Side-chain changes in a minibinder for NADH-quinone oxidoreductase subunit C

The target is NADH-quinone oxidoreductase subunit C from Clostridiales Family XVII. Incertae Sedis, or possibly one domain of it: MSTHDPDIIARLQSRFPEAVTPVEAVDQPTVIVPKDTILEVSQYLKEQEGYHLLLDVCAVDWFPARPRFEVVYHLYHPQKFARLRVKAWVGEEESLPSVVSVWPGANWPEREAYDLFGVTFDGHPNLTRIYLPDDWEGHPLRKDYPTGGNRID

The starting design is a 74-residue minibinder: SKALHERYIRKSKKLVKDKAKKLSPKRRAHAIELGKEIQAQLELVYEEEDPSEDARELYEYYINKLKRRLARLH

Backbone model:
Amino acid sequence: MSTHDPDIIARLQSRFPEAVTPVEAVDQPTVIVPKDTILEVSQYLKEQEGYHLLLDVCAVDWFPARPRFEVVYHLYHPQKFARLRVKAWVGEEESLPSVVSVWPGANWPEREAYDLFGVTFDGHPNLTRIYLPDDWEGHPLRKDYPTGGNRID
Amino acid sequence: SKALHERYIRKSKKLVKDKAKKLSPKRRAHAIELGKEIQAQLELVYEEEDPSEDARELYEYYINKLKRRLARLH
């Protein structure tokens, strides 16, 4: 049922010159945007382009890359039946703006990424652990998470 | 349609109820919270639904998302 809008990347680049980097993908349009622009891009996509649904937010750990984390936003346009993937890089000591103000459906996925990877989202109304105990040390889906391991390289 | 939406709302509540009875009180609260988040998404699908299109695929997506996330609660 899902399709894609072949022109969405061009419209994004027109609106955000120099901020939208297309990524070659066979399944759906994909772009990378700077972490500091994700909220503005999200607002535009919902308000002007009709991407009213956020299907998921997830993180990929690219350790030892810097910036370390790739955060992936899966968006859906319910009138066009179109999907769009937006990616943003974020470092270990950085944060992304939360997009909960744009899509309420970001609430749980942002907490999940925080709990498991340690990615933080500024402006999230309750960025606390879901799966691990509140006093748990560390983030278990990080590639360098010790299972009794050594953090000295 | 309204009947389809109501069916998926009921399914989401049953999934939460079945999981919650296996959990500690704190984890039970998280399962309920997750259920409310998914139910809000199902409402948005209903509100945003194109009248000429069947939303069943999106409803199934959210139900499967709920199942996966509930399975992570121990």

The binder meets the target with its second and third helices. Helix 2 runs from the target loop bearing Ile130, Tyr131 and Asp134, past Trp108 and Arg111, to His52 and Pro78. Helix 3 returns over the target's Phe81, Tyr76 and the strand around Leu55, reaching the acidic Asp56 and Glu112.

All structures and effects on binding described here are computed predictions, not measurements. Each step makes one mutation in the working design, the best variant so far, and only an improvement is carried forward.

Step 1 puts phenylalanine in place of Arg72, on helix 3, and the predicted effect is neutral. Arginine forms a salt bridge with target Glu112 and rests against Tyr131. The ring gives up the bridge, keeps Tyr131 and reaches target Leu116, while binder Arg69 gains a hydrogen bond to Tyr131. These gains may offset the lost bridge and some losses elsewhere. Arg72 stays.

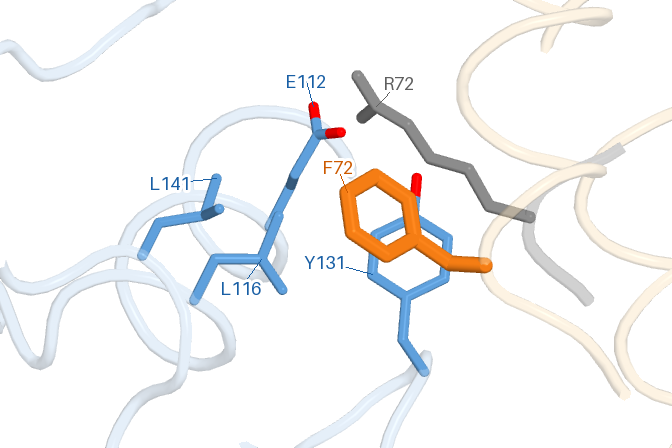
Phenylalanine (orange) in place of Arg72 (gray), with target Glu112, Leu116 and Tyr131 in blue. Throughout, dashed lines are the polar contacts of just the one model drawn; the text counts only contacts that most of the models share.

Step 2 tries glutamine in place of Glu33, on helix 2, and the modelled interface deteriorates. Glutamate lies against target Trp108 and pairs with Arg111. Glutamine has a similar shape without the charge, which suggests that the salt bridge matters, though the variant cannot be placed reliably enough to read its contacts.

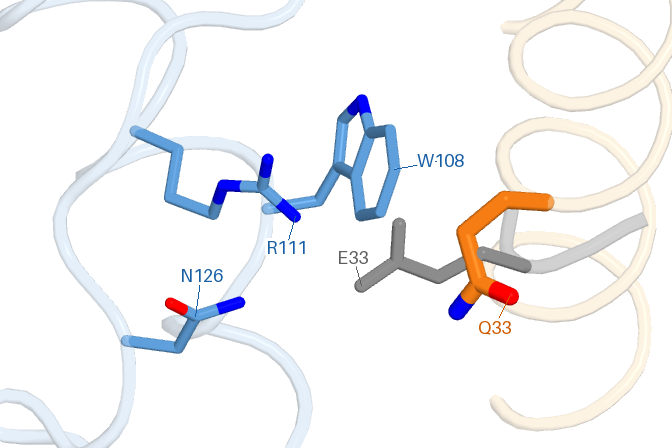
Glutamine in place of Glu33, with target Trp108 and Arg111.

In step 3, lysine in place of Glu37 is predicted to destabilize the complex. The glutamate, one turn further along helix 2, touches target Asn107. The lysine variant has no dependable binding geometry, so a poor fit for the longer, positive side chain is only a possible explanation.

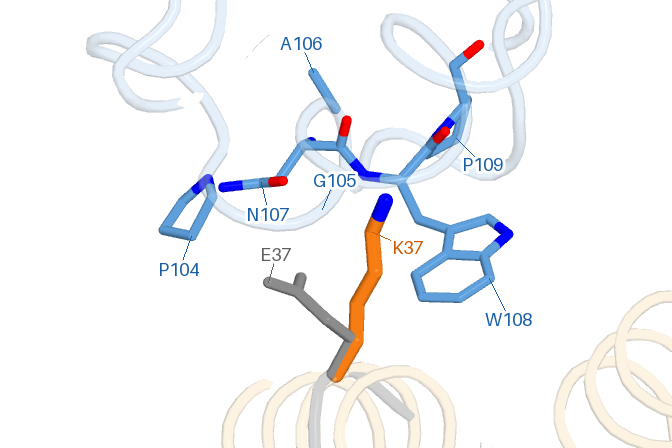
Lysine in place of Glu37, overlaid on the earlier pose, with target Asn107 and Trp108.

With histidine in place of Gln41, step 4 underperforms in silico. Glutamine on helix 2 sits against target Gly105, where a rigid ring may be harder to accommodate than a flexible amide. Where the histidine would lie is uncertain, and Gln41 is retained.

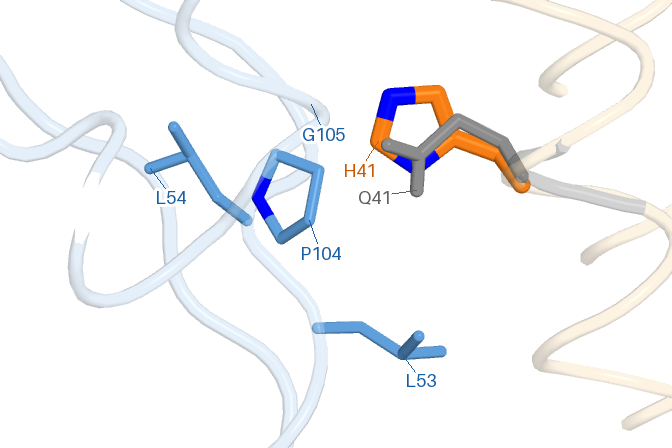
Histidine in place of Gln41, overlaid on the earlier pose, with target Pro104 and Gly105.

Step 5 sets tyrosine in place of Glu53, at the start of helix 3, and leaves the modelled interaction about as strong as before. Both side chains lean on target Phe81, and the aromatic ring finds no additional partner. The starting sequence remains the working design.

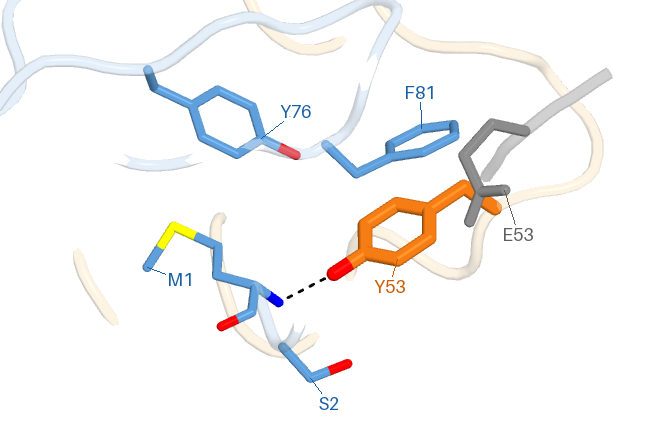
Tyrosine in place of Glu53, with target Tyr76 and Phe81.

Step 6 places glutamine in place of Arg27, early in helix 2, and the modelled interface improves greatly. Arginine hydrogen-bonds to the target backbone at Ile130 and Tyr131, whereas glutamine keeps only the link to Ile130. Further along, however, binder His30 now contacts target Trp108, and binder Glu37 hydrogen-bonds to that tryptophan's backbone. The shorter, neutral side chain may let the whole helix seat better. Gln27 is carried forward.

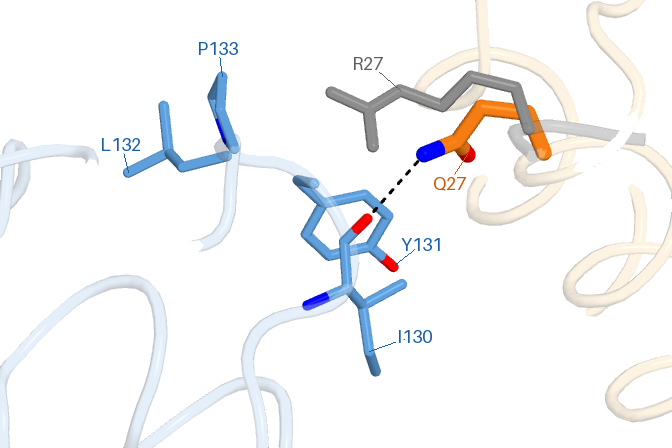
Glutamine in place of Arg27, with target Ile130 and Tyr131.

In step 7, asparagine in place of Lys65, on helix 3, has a large positive predicted effect. Both residues hydrogen-bond to the backbone of target Leu55, so the visible differences lie among their neighbours. Binder Tyr62 gains a hydrogen bond to the backbone of target Leu54, binder Arg68 pairs with target Asp56, and binder Arg72 reaches target Leu116. Some contacts go, including binder Tyr61's backbone bond to Leu55 and the recent contact between His30 and Trp108. A compact amide plausibly satisfies the strand while letting surrounding side chains engage. Asn65 joins the working design.

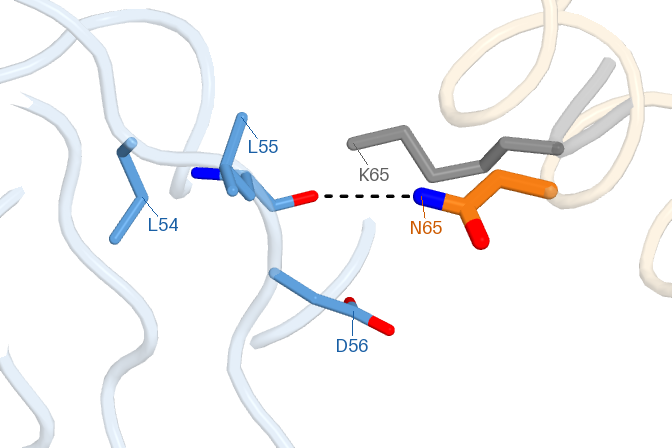
Asparagine in place of Lys65, with target Leu54, Leu55 and Asp56.

Step 8 tries valine in place of Leu34, and the modelled interaction gets much weaker. Leucine extends from helix 2 onto target Trp108. Valine is also hydrophobic, but it is shorter and its branch next to the backbone suits helices less well. Either could matter, as the variant yields no trustworthy arrangement to inspect.

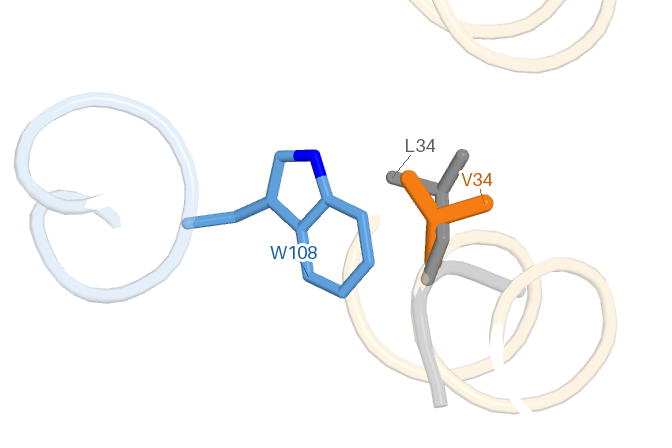
Valine in place of Leu34, with target Trp108.

Leucine in place of Asn65, in step 9, underperforms in silico. Its side chain cannot hydrogen-bond to the target backbone and only grazes Leu55 and Asp56. Binder Tyr62 loses its bond to that strand, although Tyr61 regains one. Taken with the lysine result, this suggests that the position favors a side chain both short and polar. Asn65 stays.

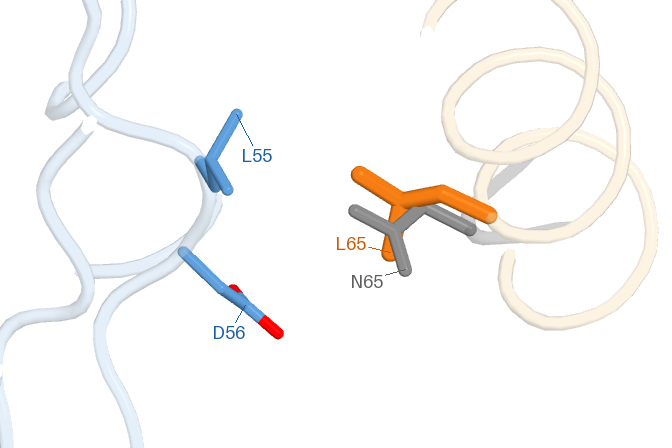
Leucine in place of Asn65, with target Leu55 and Asp56.

Step 10 puts leucine in place of Asp50, in the loop between helices 2 and 3, and is predicted to stabilize the complex. Aspartate touches only target Phe81, while leucine covers Pro78 as well. Binder Pro51 also meets Phe81 and binder Tyr61 reaches target Arg83, although binder Leu44 and Glu48 give up some contacts. A hydrocarbon side chain probably suits this nonpolar patch better than a carboxylate does. Leu50 is kept.

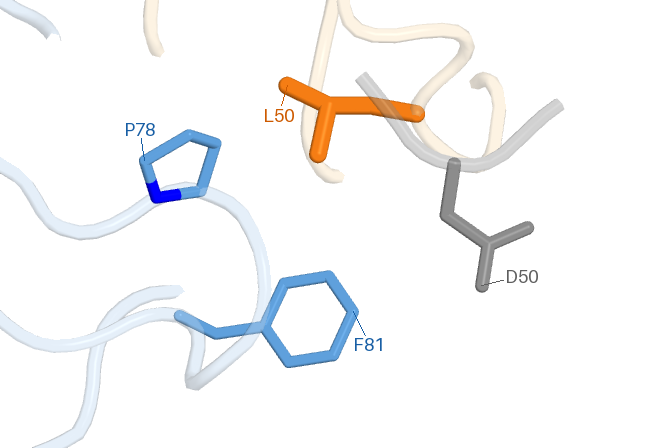
Leucine in place of Asp50, with target Pro78 and Phe81.

With methionine in place of Arg69 in step 11, the modelled interface deteriorates sharply. This helix 3 arginine bridges target Asp56 and Glu112 while lying against Trp108 and Pro109. Methionine can imitate its nonpolar stem but cannot pair with the acids. That is the likely cost, though the variant's own placement is unresolved.

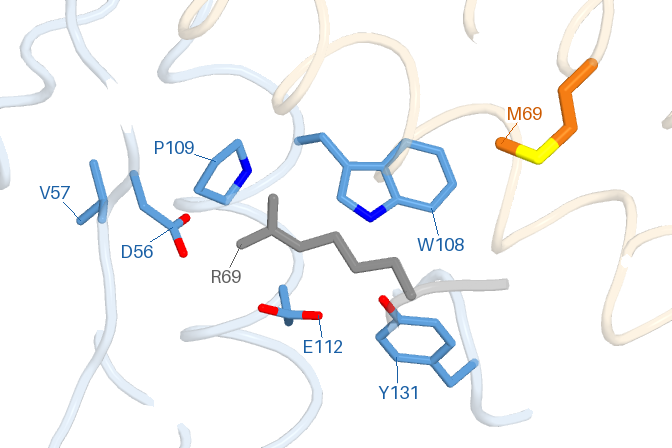
Methionine in place of Arg69, overlaid on the earlier pose, with target Asp56, Trp108 and Glu112.

Step 12, lysine in place of Asp54, makes no appreciable difference in silico. Either residue, near the start of helix 3, rests on target Phe81 without forming a salt bridge, which may be why reversing the charge matters so little. Asp54 remains.

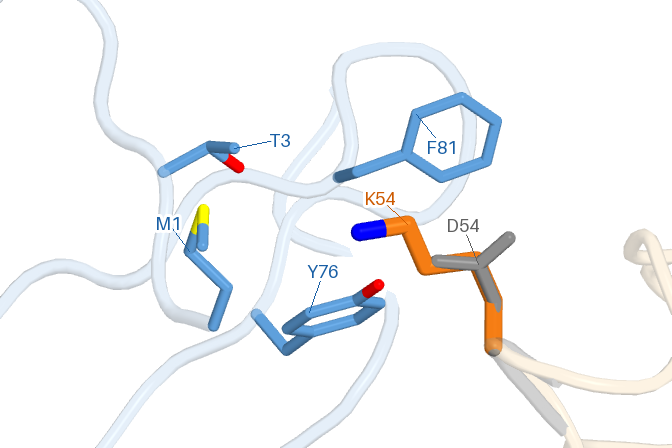
Lysine in place of Asp54, with target Met1 and Phe81.

Step 13 again puts phenylalanine in place of Arg72, and the predicted effect is now strongly negative. Arginine pairs with target Glu112 and by this stage contacts both Leu116 and Tyr131, whereas the ring keeps only Tyr131. The binder also shifts, taking its Leu50 off target Phe81 and its Tyr61 off target Arg83. Unlike in step 1, the ring seems to bring nothing new in exchange for the salt bridge. A mutation tolerated in one sequence can be costly in a close relative.

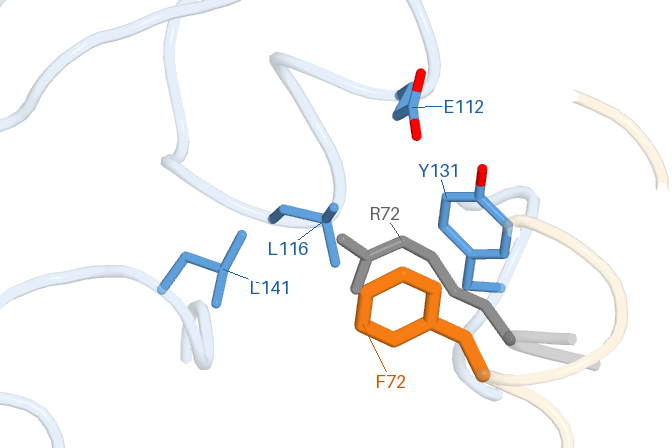
Phenylalanine in place of Arg72, with target Glu112, Leu116 and Tyr131.

In step 14, methionine in place of Glu48 weakens the modelled interaction. At the end of helix 2, glutamate hydrogen-bonds to target His52 and Gln79 and touches Pro78. Methionine lies against target His52, Leu53 and Pro78 without those bonds, and binder Leu50 and Tyr61 again lose their contacts with Phe81 and Arg83. The added nonpolar contact apparently does not repay these losses.

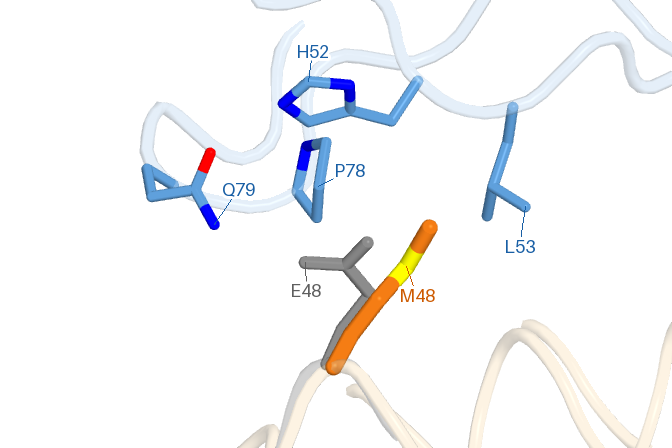
Methionine in place of Glu48, with target His52, Leu53, Pro78 and Gln79.

Alanine in place of Tyr61, in step 15, is predicted to destabilize the complex severely. The tyrosine on helix 3 spans target Leu55 and Arg83, a surface that a methyl group is presumably too small to cover. No reliable binding mode emerges for the variant, and Tyr61 stays.

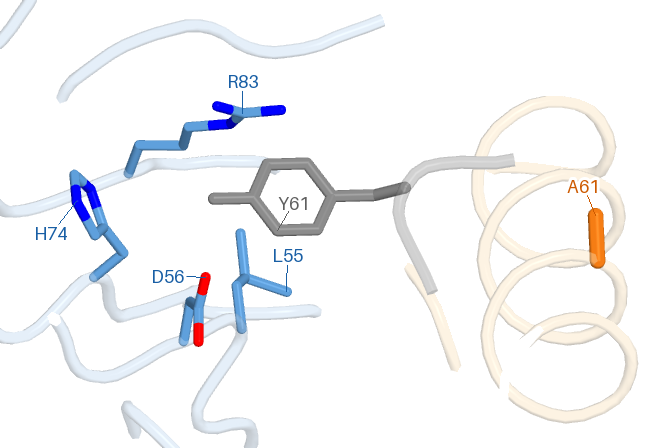
Alanine in place of Tyr61, overlaid on the earlier pose, with target Leu55 and Arg83.

Step 16 tries arginine in place of Lys26, on helix 2, and the predicted effect is negligible. Arginine preserves the salt bridge to target Asp134 and adds hydrogen bonds to the target backbone at Ile130 and Leu132, while binder Gln27 gains one to Tyr131. The contacts do not explain why these additions bring no benefit. Lys26 is retained.

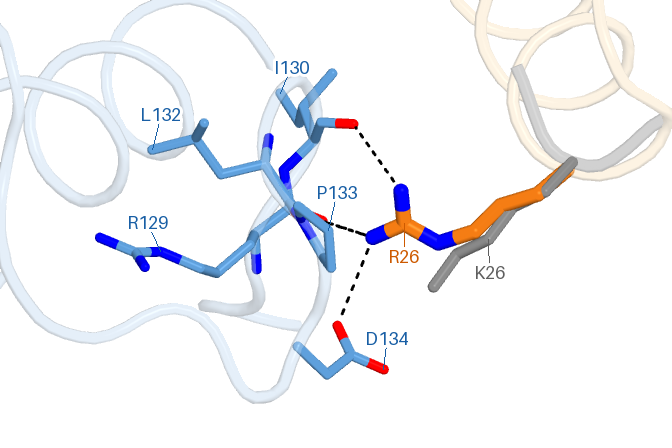
Arginine in place of Lys26, with target Ile130, Leu132 and Asp134.

With phenylalanine in place of Leu58, step 17 underperforms by a wide margin in silico. Leucine on helix 3 fits against target Tyr76, and the ring touches target Met1 and Leu55 as well. Meanwhile binder Leu50, Tyr61 and Tyr62 lose their packing against target Phe81, Arg83 and Leu55, respectively. The bulkier residue seems to make its contacts at its neighbours' expense.

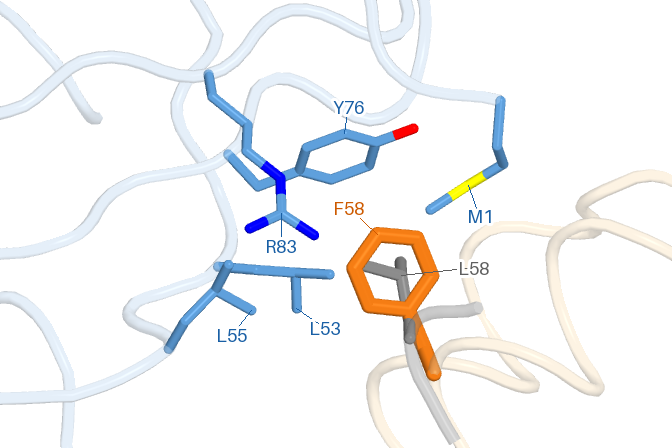
Phenylalanine in place of Leu58, with target Met1, Leu55 and Tyr76.

In step 18, isoleucine in place of Asp54 leaves the modelled interface no better or worse. It keeps the contact with target Phe81 and adds target Met1. Since acidic, basic and hydrophobic residues fare alike here, the position appears to contribute little, and Asp54 stays.

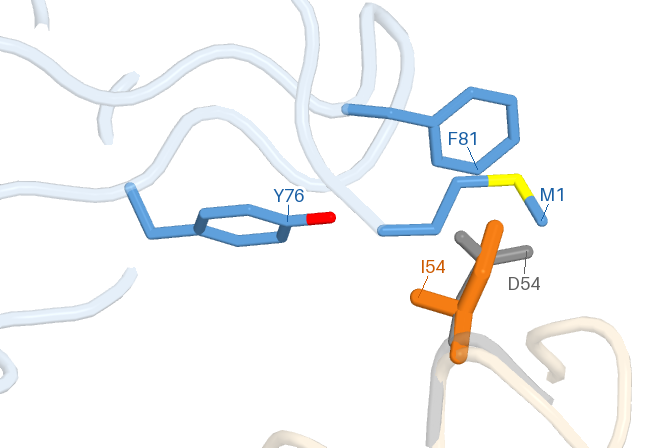
Isoleucine in place of Asp54, with target Met1 and Phe81.

Step 19 puts methionine in place of Glu33, and the modelled interaction gets weaker. The salt bridge to target Arg111 disappears, and methionine only brushes Trp108. Binder Glu37 loses its bond to the Trp108 backbone, although binder His30 and Leu44 gain contacts. With both glutamine and methionine falling short, the negative charge looks like the useful feature.

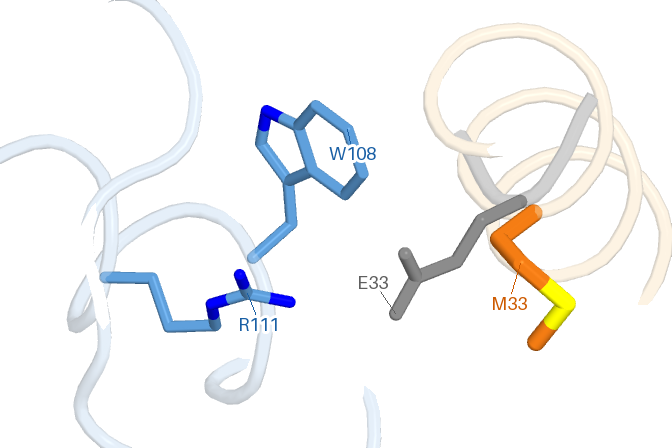
Methionine in place of Glu33, with target Trp108 and Arg111.

The best design of the series is the one from step 10, with glutamine in place of Arg27, leucine in place of Asp50 and asparagine in place of Lys65. It far outperforms the start in silico, and its interface is predicted with confidence.

Its sequence is: SKALHERYIRKSKKLVKDKAKKLSPKQRAHAIELGKEIQAQLELVYEEELPSEDARELYEYYINNLKRRLARLH

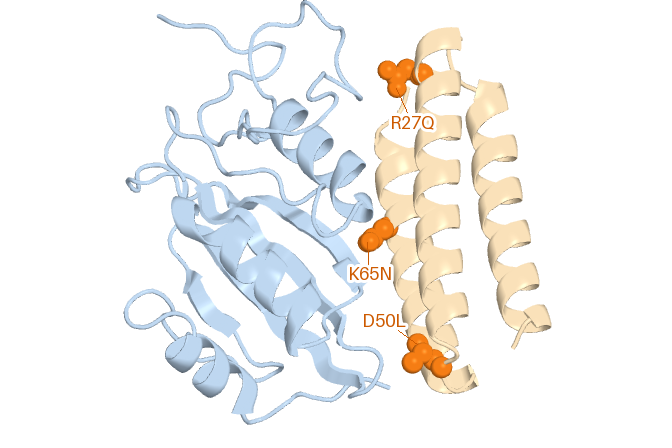
The whole final complex, with the target pale blue, the binder pale orange and the side chains that differ from the start as orange spheres.

On helix 3, the predictions favor arginine facing the target's acidic patch: binder Arg69 pairs with Asp56 and Glu112, supported by Arg68, and Arg72 pairs with Glu112. Along the target's strands they favor leucine at binder position 58 against Tyr76, a large side chain such as tyrosine at 61 over Leu55 and Arg83, and a short amide at 65 for the Leu55 backbone.

On helix 2, they favor glutamine at 27 for the backbone of target Ile130, leucine at 34 on Trp108, and glutamine over histidine at 41. Glutamate is preferred at 33, 37 and 48, facing target Arg111, the Trp108 backbone, and His52 with Gln79, respectively. In the following loop, leucine at 50 suits target Pro78 and Phe81.

Binder positions 53 and 54 tolerate the changes tried, and 26 accepts either lysine or arginine. The predictions argue against removing the charges at 33, 48, 69 and 72, reversing the charge at 37, shrinking 34 or 61, or enlarging 58. They tend to favor side chains that let their neighbours stay engaged over those that simply touch more of the target.